The binder covers a mostly β-stranded surface of a DUF1842 domain-containing protein from Pseudomonas, where aromatic side chains lie among arginines and aspartates. It is a helical minibinder of 69 residues that meets this surface mainly through its first helix. All structures and binding changes described here come from a predictive model, not from laboratory measurement.

Target sequence: MTAGIPHTPDINIKTKKAKGHFDIEASPIGAFFTSDVIMTDRQGIFRLTGTHIHSNENTRVTVYIGNEPGSVEGEIVSDDVPPWGFYDIDNTSYQALRGKVKSTYIPNQLHVTLEFSFFINIKGQEHEVKGEANIQYFDEL

Starting binder sequence: HLTPEERKELAELDELFRFVFEILMAMGIVKNKEEFLANLYKFADYFEKFGISNEELERYIELRKKAAQ

Backbone model:
């Protein structure tokens, strides 16, 4: 009698389905628009990501905010308190050095809007990532 | 190496763990994704703080190993 027990854990992955867009006005690849959005809500922190795929290159813009209802303005100052910003090219992540994020969170509508401008460094050259996002998320099971 | 379902599961777990990676990067604790992925067990307290279970961590490691085969 084989005593093997399948250990497929019951993984409760909490990445929520979202609809909406990121509209990027400036970035290392220029302006772009994407409806490929993801929202993660964990422990009082929202992560909002827009993904743009062009010529097999995966570009992502990620903005973190707190989950306080209403309108919040914050500065990116590279500490352990949001907001934060990231720009990804394929497997390389570039952390925002500084910037600003304006957000509006309406909990009973499951709706978040962002306006942001932040700066990253790629090989010694500073680049602005500037845009807005409008995201409505859903609880999926 | 991975089934289509396992590829989807790994992608979802990758997004989950990327949440903590980016926070650790913002805090200056890790420099890059390679350092994070090579040292996952060192960050267990952070995973717990952000509601990531030990089962999710073990599954992530399992799927990453399977994908590398």
């Amino acid at each position: 009698m084989t005593a093997g027990i399948p250990h497929t854990p019951d993984i409760n992955i909490k990445t929520k389905k979202a609809k909406g867009h990121f509209d990027i006005e400036a970035s290392p690849i220029g302006a772009f628009f994407t409806s490929d959005v993801i929202m993660t809500d964990r422990q009082g922190i929202f992560r909002l990501t827009g993904t743009h795929i062009h010529s097999n290159e995966n570009t992502r813009v990620t903005v973190y905010i707190g989950n306080e209802p209403g309108s919040v303005e914050g500065e990116i100052v590279s500490d352990d308190v949001p907001p934060w910003g990231f720009y990804d090219i394929d497997n390389t992540s570039y952390q925002a050095l500084r910037g600003k994020v304006k957000s509006t969170y309406i909990p009973n509508q499951l709706h978040v809007t962002l306006e942001f401008s932040f700066f990253i460094n790629i090989k010694g050259q500073e680049h602005e990532v500037k845009g807005e996002a409008n995201i409505q998320y859903f609880d999926e099971l | 190496h991975l089934t289509p379902e396992e590829r989807k599961e790994l992608a979802e777990l990758d997004e989950l763990f990327r949440f903590v990676f980016e926070i650790l990067m913002a805090m200056g604790i890790v420099k890059n994704k390679e350092e994070f992925l090579a040292n996952l067990y060192k960050f267990a307290d952070y995973f717990e703080k952000f509601g990531i279970s030990n089962e999710e961590l073990e599954r992530y490691i399992e799927l990453r190993k399977k994908a590398a085969q």

The first variant, M27F with F50Y, is more likely to bind than the start, by the model. In helix 1, Phe27 keeps methionine's contact with target Asp80 and also reaches Trp84. In helix 2, Tyr50 retains the backbone hydrogen bond to target Arg42 and the packing against Gln43. The added aromatic contact may explain the gain, though neither mutation is tested alone. Both are carried forward.

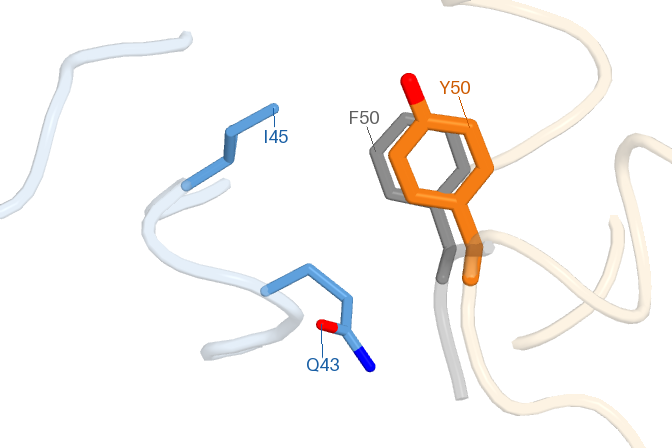
F50Y is shown with the old side chain in gray, the new one in orange, and target Gln43 and Ile45 in blue. In every panel, a dashed line is a polar contact in that particular model; the description keeps to bonds found in a majority of the models.

Adding L16D and K33R raises the predicted likelihood of binding, and both are kept. Leu16 in helix 1 only rests against target Arg42, whereas aspartate adds a salt bridge to it and a hydrogen bond to target Thr15. Position 33 in helix 2 goes from no steady contact to grazing target Asn91, so charge pairing at 16 is the likelier cause.

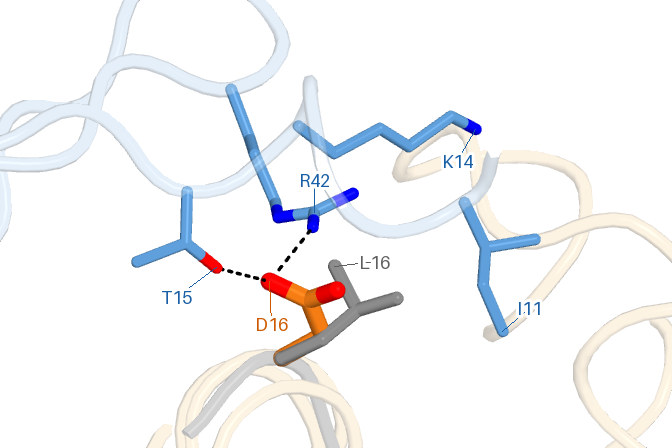
L16D is shown with target Ile11, Lys14, Thr15 and Arg42.

With S53F and E56L, the model rates binding less likely, and the running best stands. Neither loop position 53 nor helix 3 position 56 holds a steady target contact in either design, so the contacts do not explain the loss.

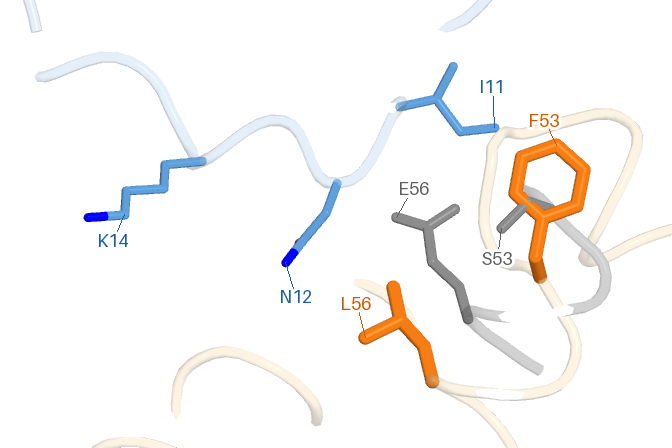
E56L and S53F are shown with target Ile11, Asn12 and Lys14.

R18A is predicted to make binding more likely and joins the running best. Arg18 in helix 1 forms a salt bridge with target Asp88 but also sits near the positive Arg60. Alanine only brushes target Arg47 and Tyr64, and binder Arg33 takes over the bridge. The mutation plausibly relieves repulsion while leaving Asp88 paired.

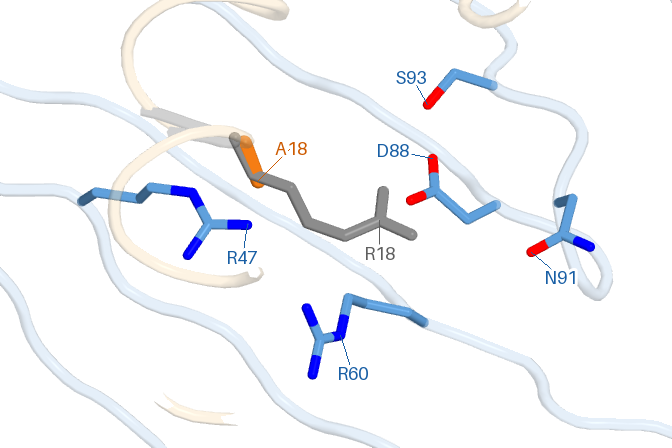
R18A is shown with target Arg47, Arg60 and Asp88.

The variant carrying F19Q and I52V is far less likely to bind, by the model, and is dropped. Phe19 in helix 1 lies across target Thr40, Arg42, Ile45, Arg47 and Tyr64. Glutamine adds hydrogen bonds but loses Ile45, while loop residue 52 skims target Arg42 either way. Polar bonds appear to be a poor substitute for the ring's broad packing.

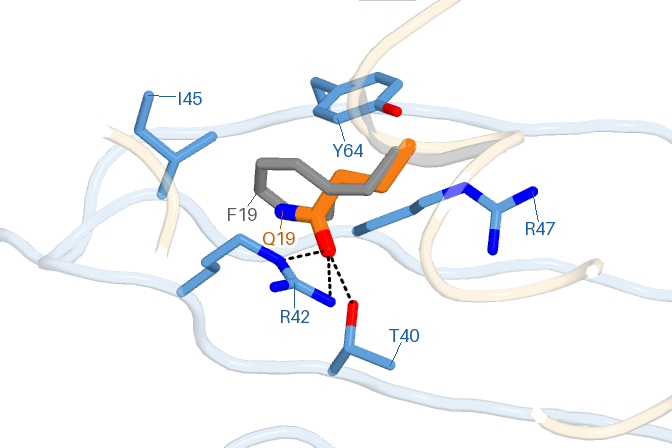
F19Q is shown with target Thr40, Arg42, Ile45, Arg47 and Tyr64.

Pairing I23V with I52V leaves the predicted likelihood about the same, so neither is adopted. The shorter Val23 in helix 1 keeps only a trace of isoleucine's contact with target Trp84, and position 52 remains marginal. This tolerance of Val52 points to F19Q as the cause of the preceding loss.

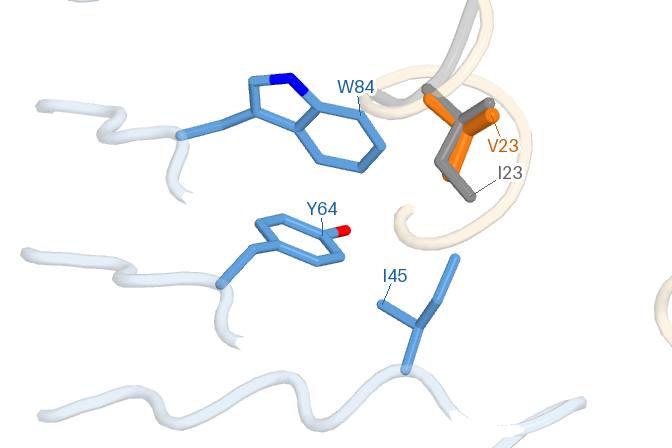
I23V is shown with target Ile45, Tyr64 and Trp84.

I23M with Y50F lowers the modelled chance of binding and is set aside. Met23 reaches target Ile45 as well as Trp84, but binder Phe27 loses its hold on Trp84, and Phe50 no longer lies against target Gln43. Either mutation could be responsible.

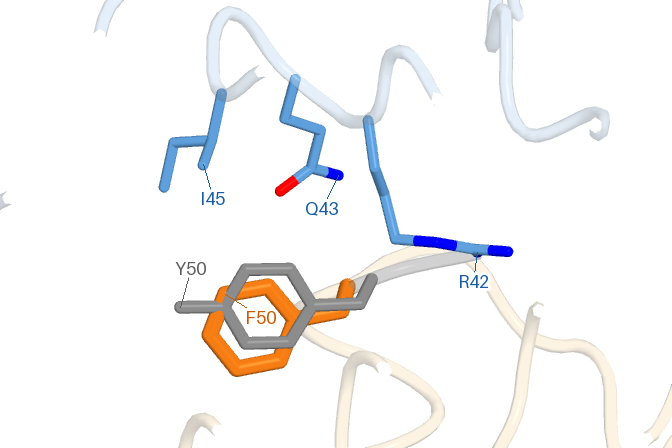
Y50F is shown with target Arg42, Gln43 and Ile45.

M25S alone makes binding far less likely in the model and is not kept. Met25 in helix 1 rests on target Phe86, and serine trades this for a hydrogen bond to Gln95. Binder Phe19, Phe27 and Tyr50 also lose contacts, suggesting that the long nonpolar side chain helps seat the wider interface.

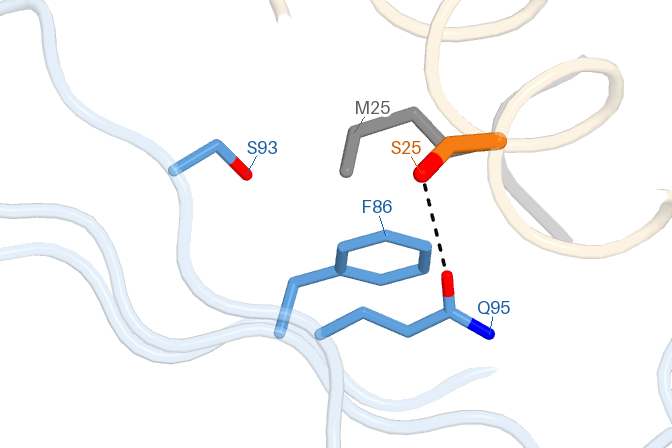
M25S is shown with target Phe86, Ser93 and Gln95.

The E22Q variant is more likely to bind, by the model, and becomes the running best. Glu22 in helix 1 forms a salt bridge with target Arg47 but lies close to the negative Asp88. Glutamine hydrogen bonds to both, and to Ser93, while staying packed against target Tyr64 and Phe86. A neutral amide that both donates and accepts hydrogen bonds seems to suit this mixed-charge patch, even though binder Arg33 loses its bridge to Asp88.

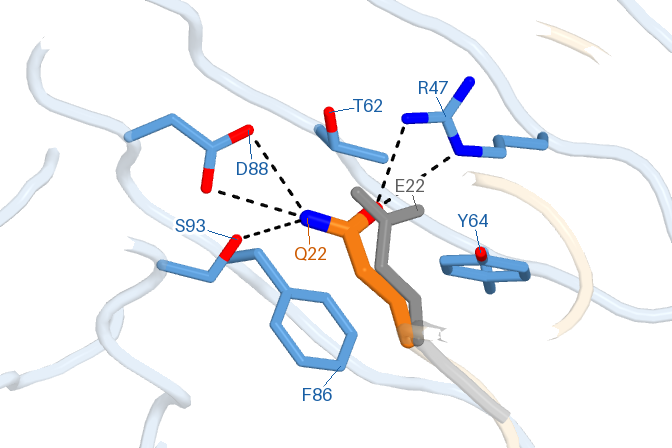
E22Q is shown with target Arg47, Tyr64, Phe86, Asp88 and Ser93.

Combining F19Q and Y50Q sharply reduces the predicted likelihood of binding, and both are discarded. The binder shifts, Gln19 gives up the ring's contacts with target Ile45 and Tyr64, and Gln50 leans on target Arg42 instead of Gln43. This fits a need for phenylalanine at 19, although Y50Q may contribute.

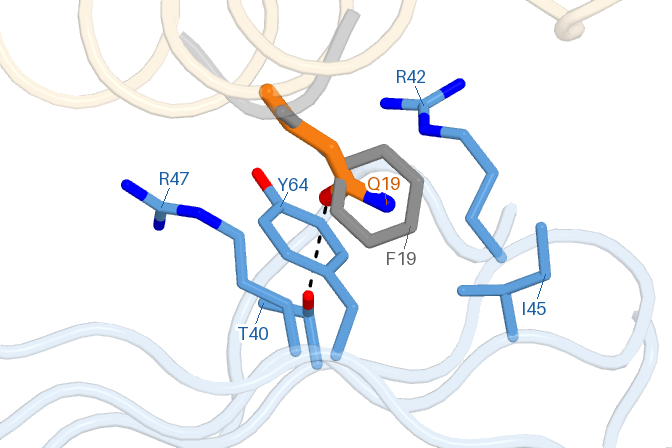
F19Q is shown among target Thr40, Arg42, Ile45, Arg47 and Tyr64.

E15S with F19S is also far less likely to bind, by the model, and is rejected. In the running best, Glu15 in helix 1 touches target Ile38 and forms salt bridges with Arg47 and Arg60. The serines remove both that charge and the Phe19 ring, and the binder can no longer be placed reliably.

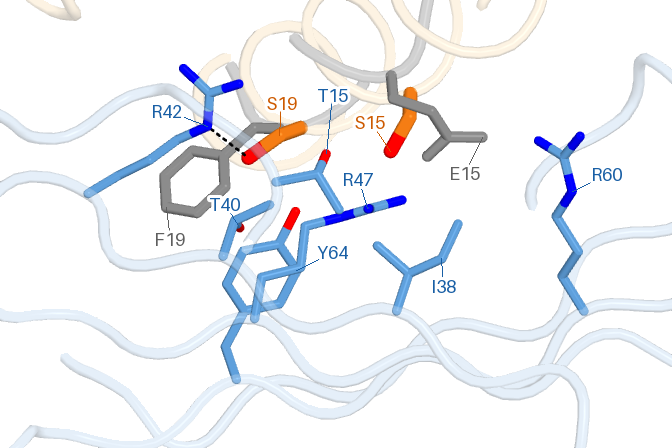
F19S and E15S are shown with target Ile38, Arg42, Arg47, Arg60 and Tyr64.

For F19S with M25Y, predicted binding is again far less likely, leaving the running best unchanged. The new contacts are too uncertain to read. Serine presumably cannot cover the surface under Phe19, and whether tyrosine could replace Met25 against target Phe86 and Ser93 is unresolved.

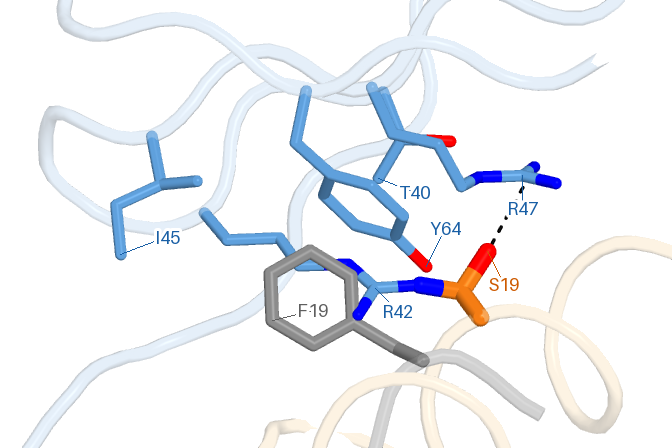
F19S is shown with target Thr40, Arg42, Ile45, Arg47 and Tyr64.

The model finds A18Q with A26S less likely to bind, and neither is retained. Gln18 gains contacts with target Arg47 and Ser93, but binder Gln22 loses its hydrogen bond to Arg47, perhaps through competition. Ser26 in helix 1 still meets target Trp84, though a hydroxyl may suit that ring less well than alanine's methyl.

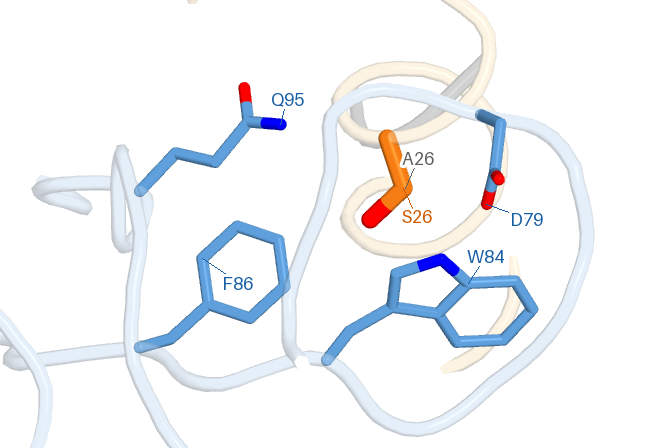
A26S is shown with target Asp79, Trp84, Phe86 and Gln95.

I23Y reduces the computed likelihood of binding, so isoleucine stays. Tyrosine keeps the contact with target Trp84 but exchanges Tyr64 for Ile45. Its bulky ring may fit between the target's aromatics less well than a compact aliphatic group.

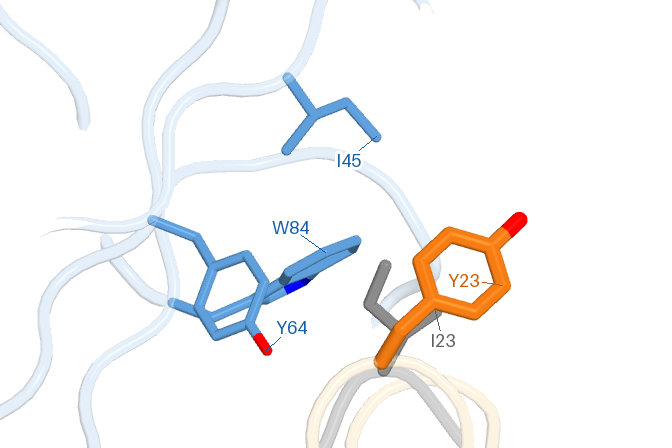
I23Y is shown with target Ile45, Tyr64 and Trp84.

R7E with Q22E gives a variant less likely to bind, by the model, and it is dropped. Position 7 in helix 1 has no lasting target contact in either form. Glu22 regains its salt bridge to target Arg47 but puts negative charge back beside Asp88 and loses the bond to Ser93, consistent with the earlier gain from E22Q.

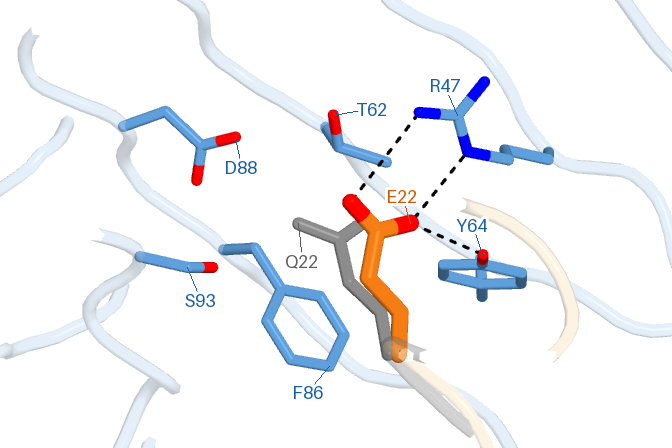
Q22E is shown with target Arg47, Tyr64, Phe86, Asp88 and Ser93.

Q22D with M25H makes predicted binding far less likely and is not adopted. No dependable arrangement of the complex emerges. Aspartate would return an acid to the vicinity of target Asp88, and histidine would replace methionine's nonpolar contact with target Phe86, but their effects cannot be separated.

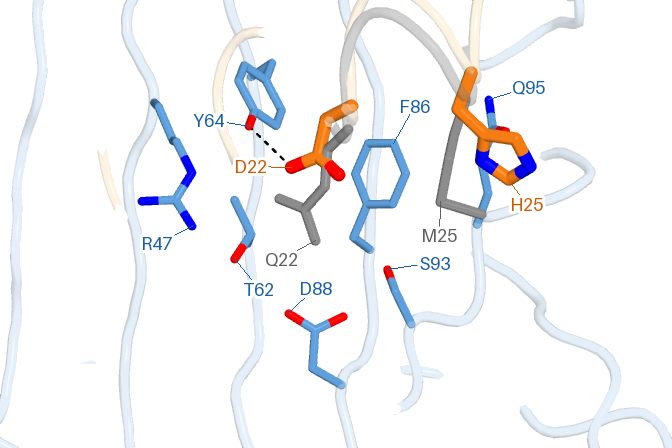
Q22D and M25H are shown with target Arg47, Tyr64, Phe86, Asp88 and Ser93.

With I23K and Y50R, the modelled chance of binding falls steeply, and the running best holds. The binder's placement is again uncertain. Lysine would bring charge to where Ile23 meets target Tyr64 and Trp84, and arginine could be repelled by target Arg42.

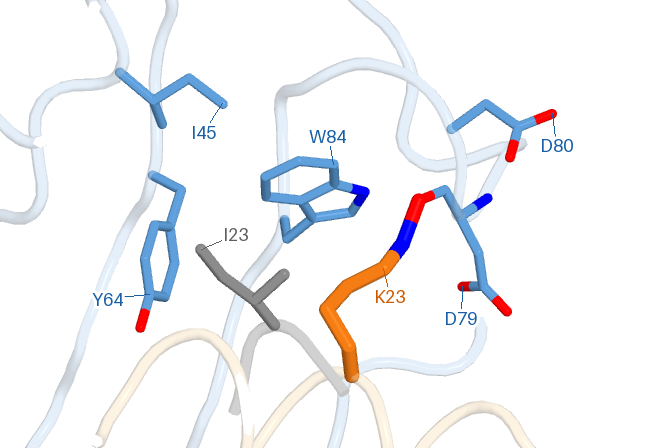
I23K is shown with target Tyr64, Asp79, Asp80 and Trp84.

The I23L and R33K variant is about as likely to bind as the running best, by the model, and does not replace it. Leu23 keeps target Trp84 but loses Tyr64, and Lys33, like arginine, only grazes target Asn91. These conservative exchanges appear to be tolerated.

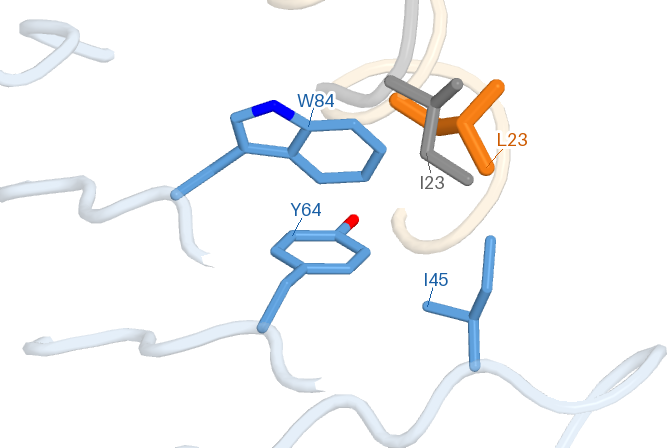
I23L is shown with target Ile45, Tyr64 and Trp84.

The best design overall carries L16D, R18A, E22Q, M27F, K33R and F50Y. By the model it is far more likely to bind than the start, and its interface is predicted with confidence.

Final binder sequence: HLTPEERKELAELDEDFAFVFQILMAFGIVKNREEFLANLYKFADYFEKYGISNEELERYIELRKKAAQ

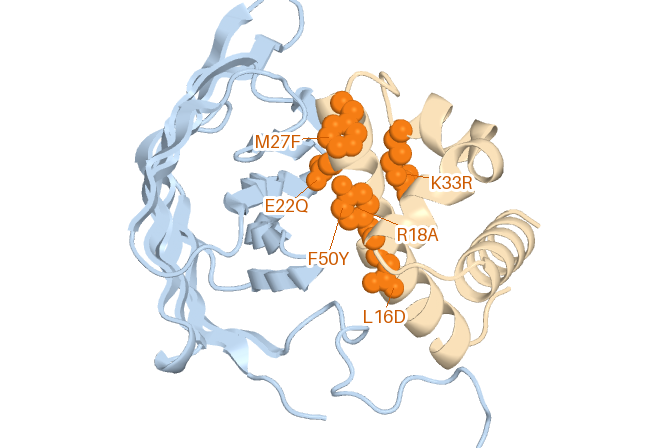
The final complex is shown with the target in pale blue, the binder in pale orange, and side chains that differ from the start as orange spheres.

Against this target, the predictions favor a helix with a nonpolar contact face built on binder Phe19, spread across target Thr40, Arg42, Ile45, Arg47 and Tyr64, and binder Met25, against target Phe86. Around target Trp84 they favor a branched aliphatic residue at 23, alongside Ala26 and Phe27. Acidic binder residues at 15 and 16 pair with target Arg47, Arg60 and Arg42, and binder Tyr50 adds contact with Arg42 and Gln43, although the evidence for positions 15, 16, 26, 27 and 50 comes only from combined mutations.

Where target Asp88 adjoins the arginines, the predictions prefer neutral binder residues: a small one at 18 and glutamine at 22. They disfavor polar replacements at 19 or 25, arginine at 18, an acid at 22, and tyrosine or probably a charged side chain at 23.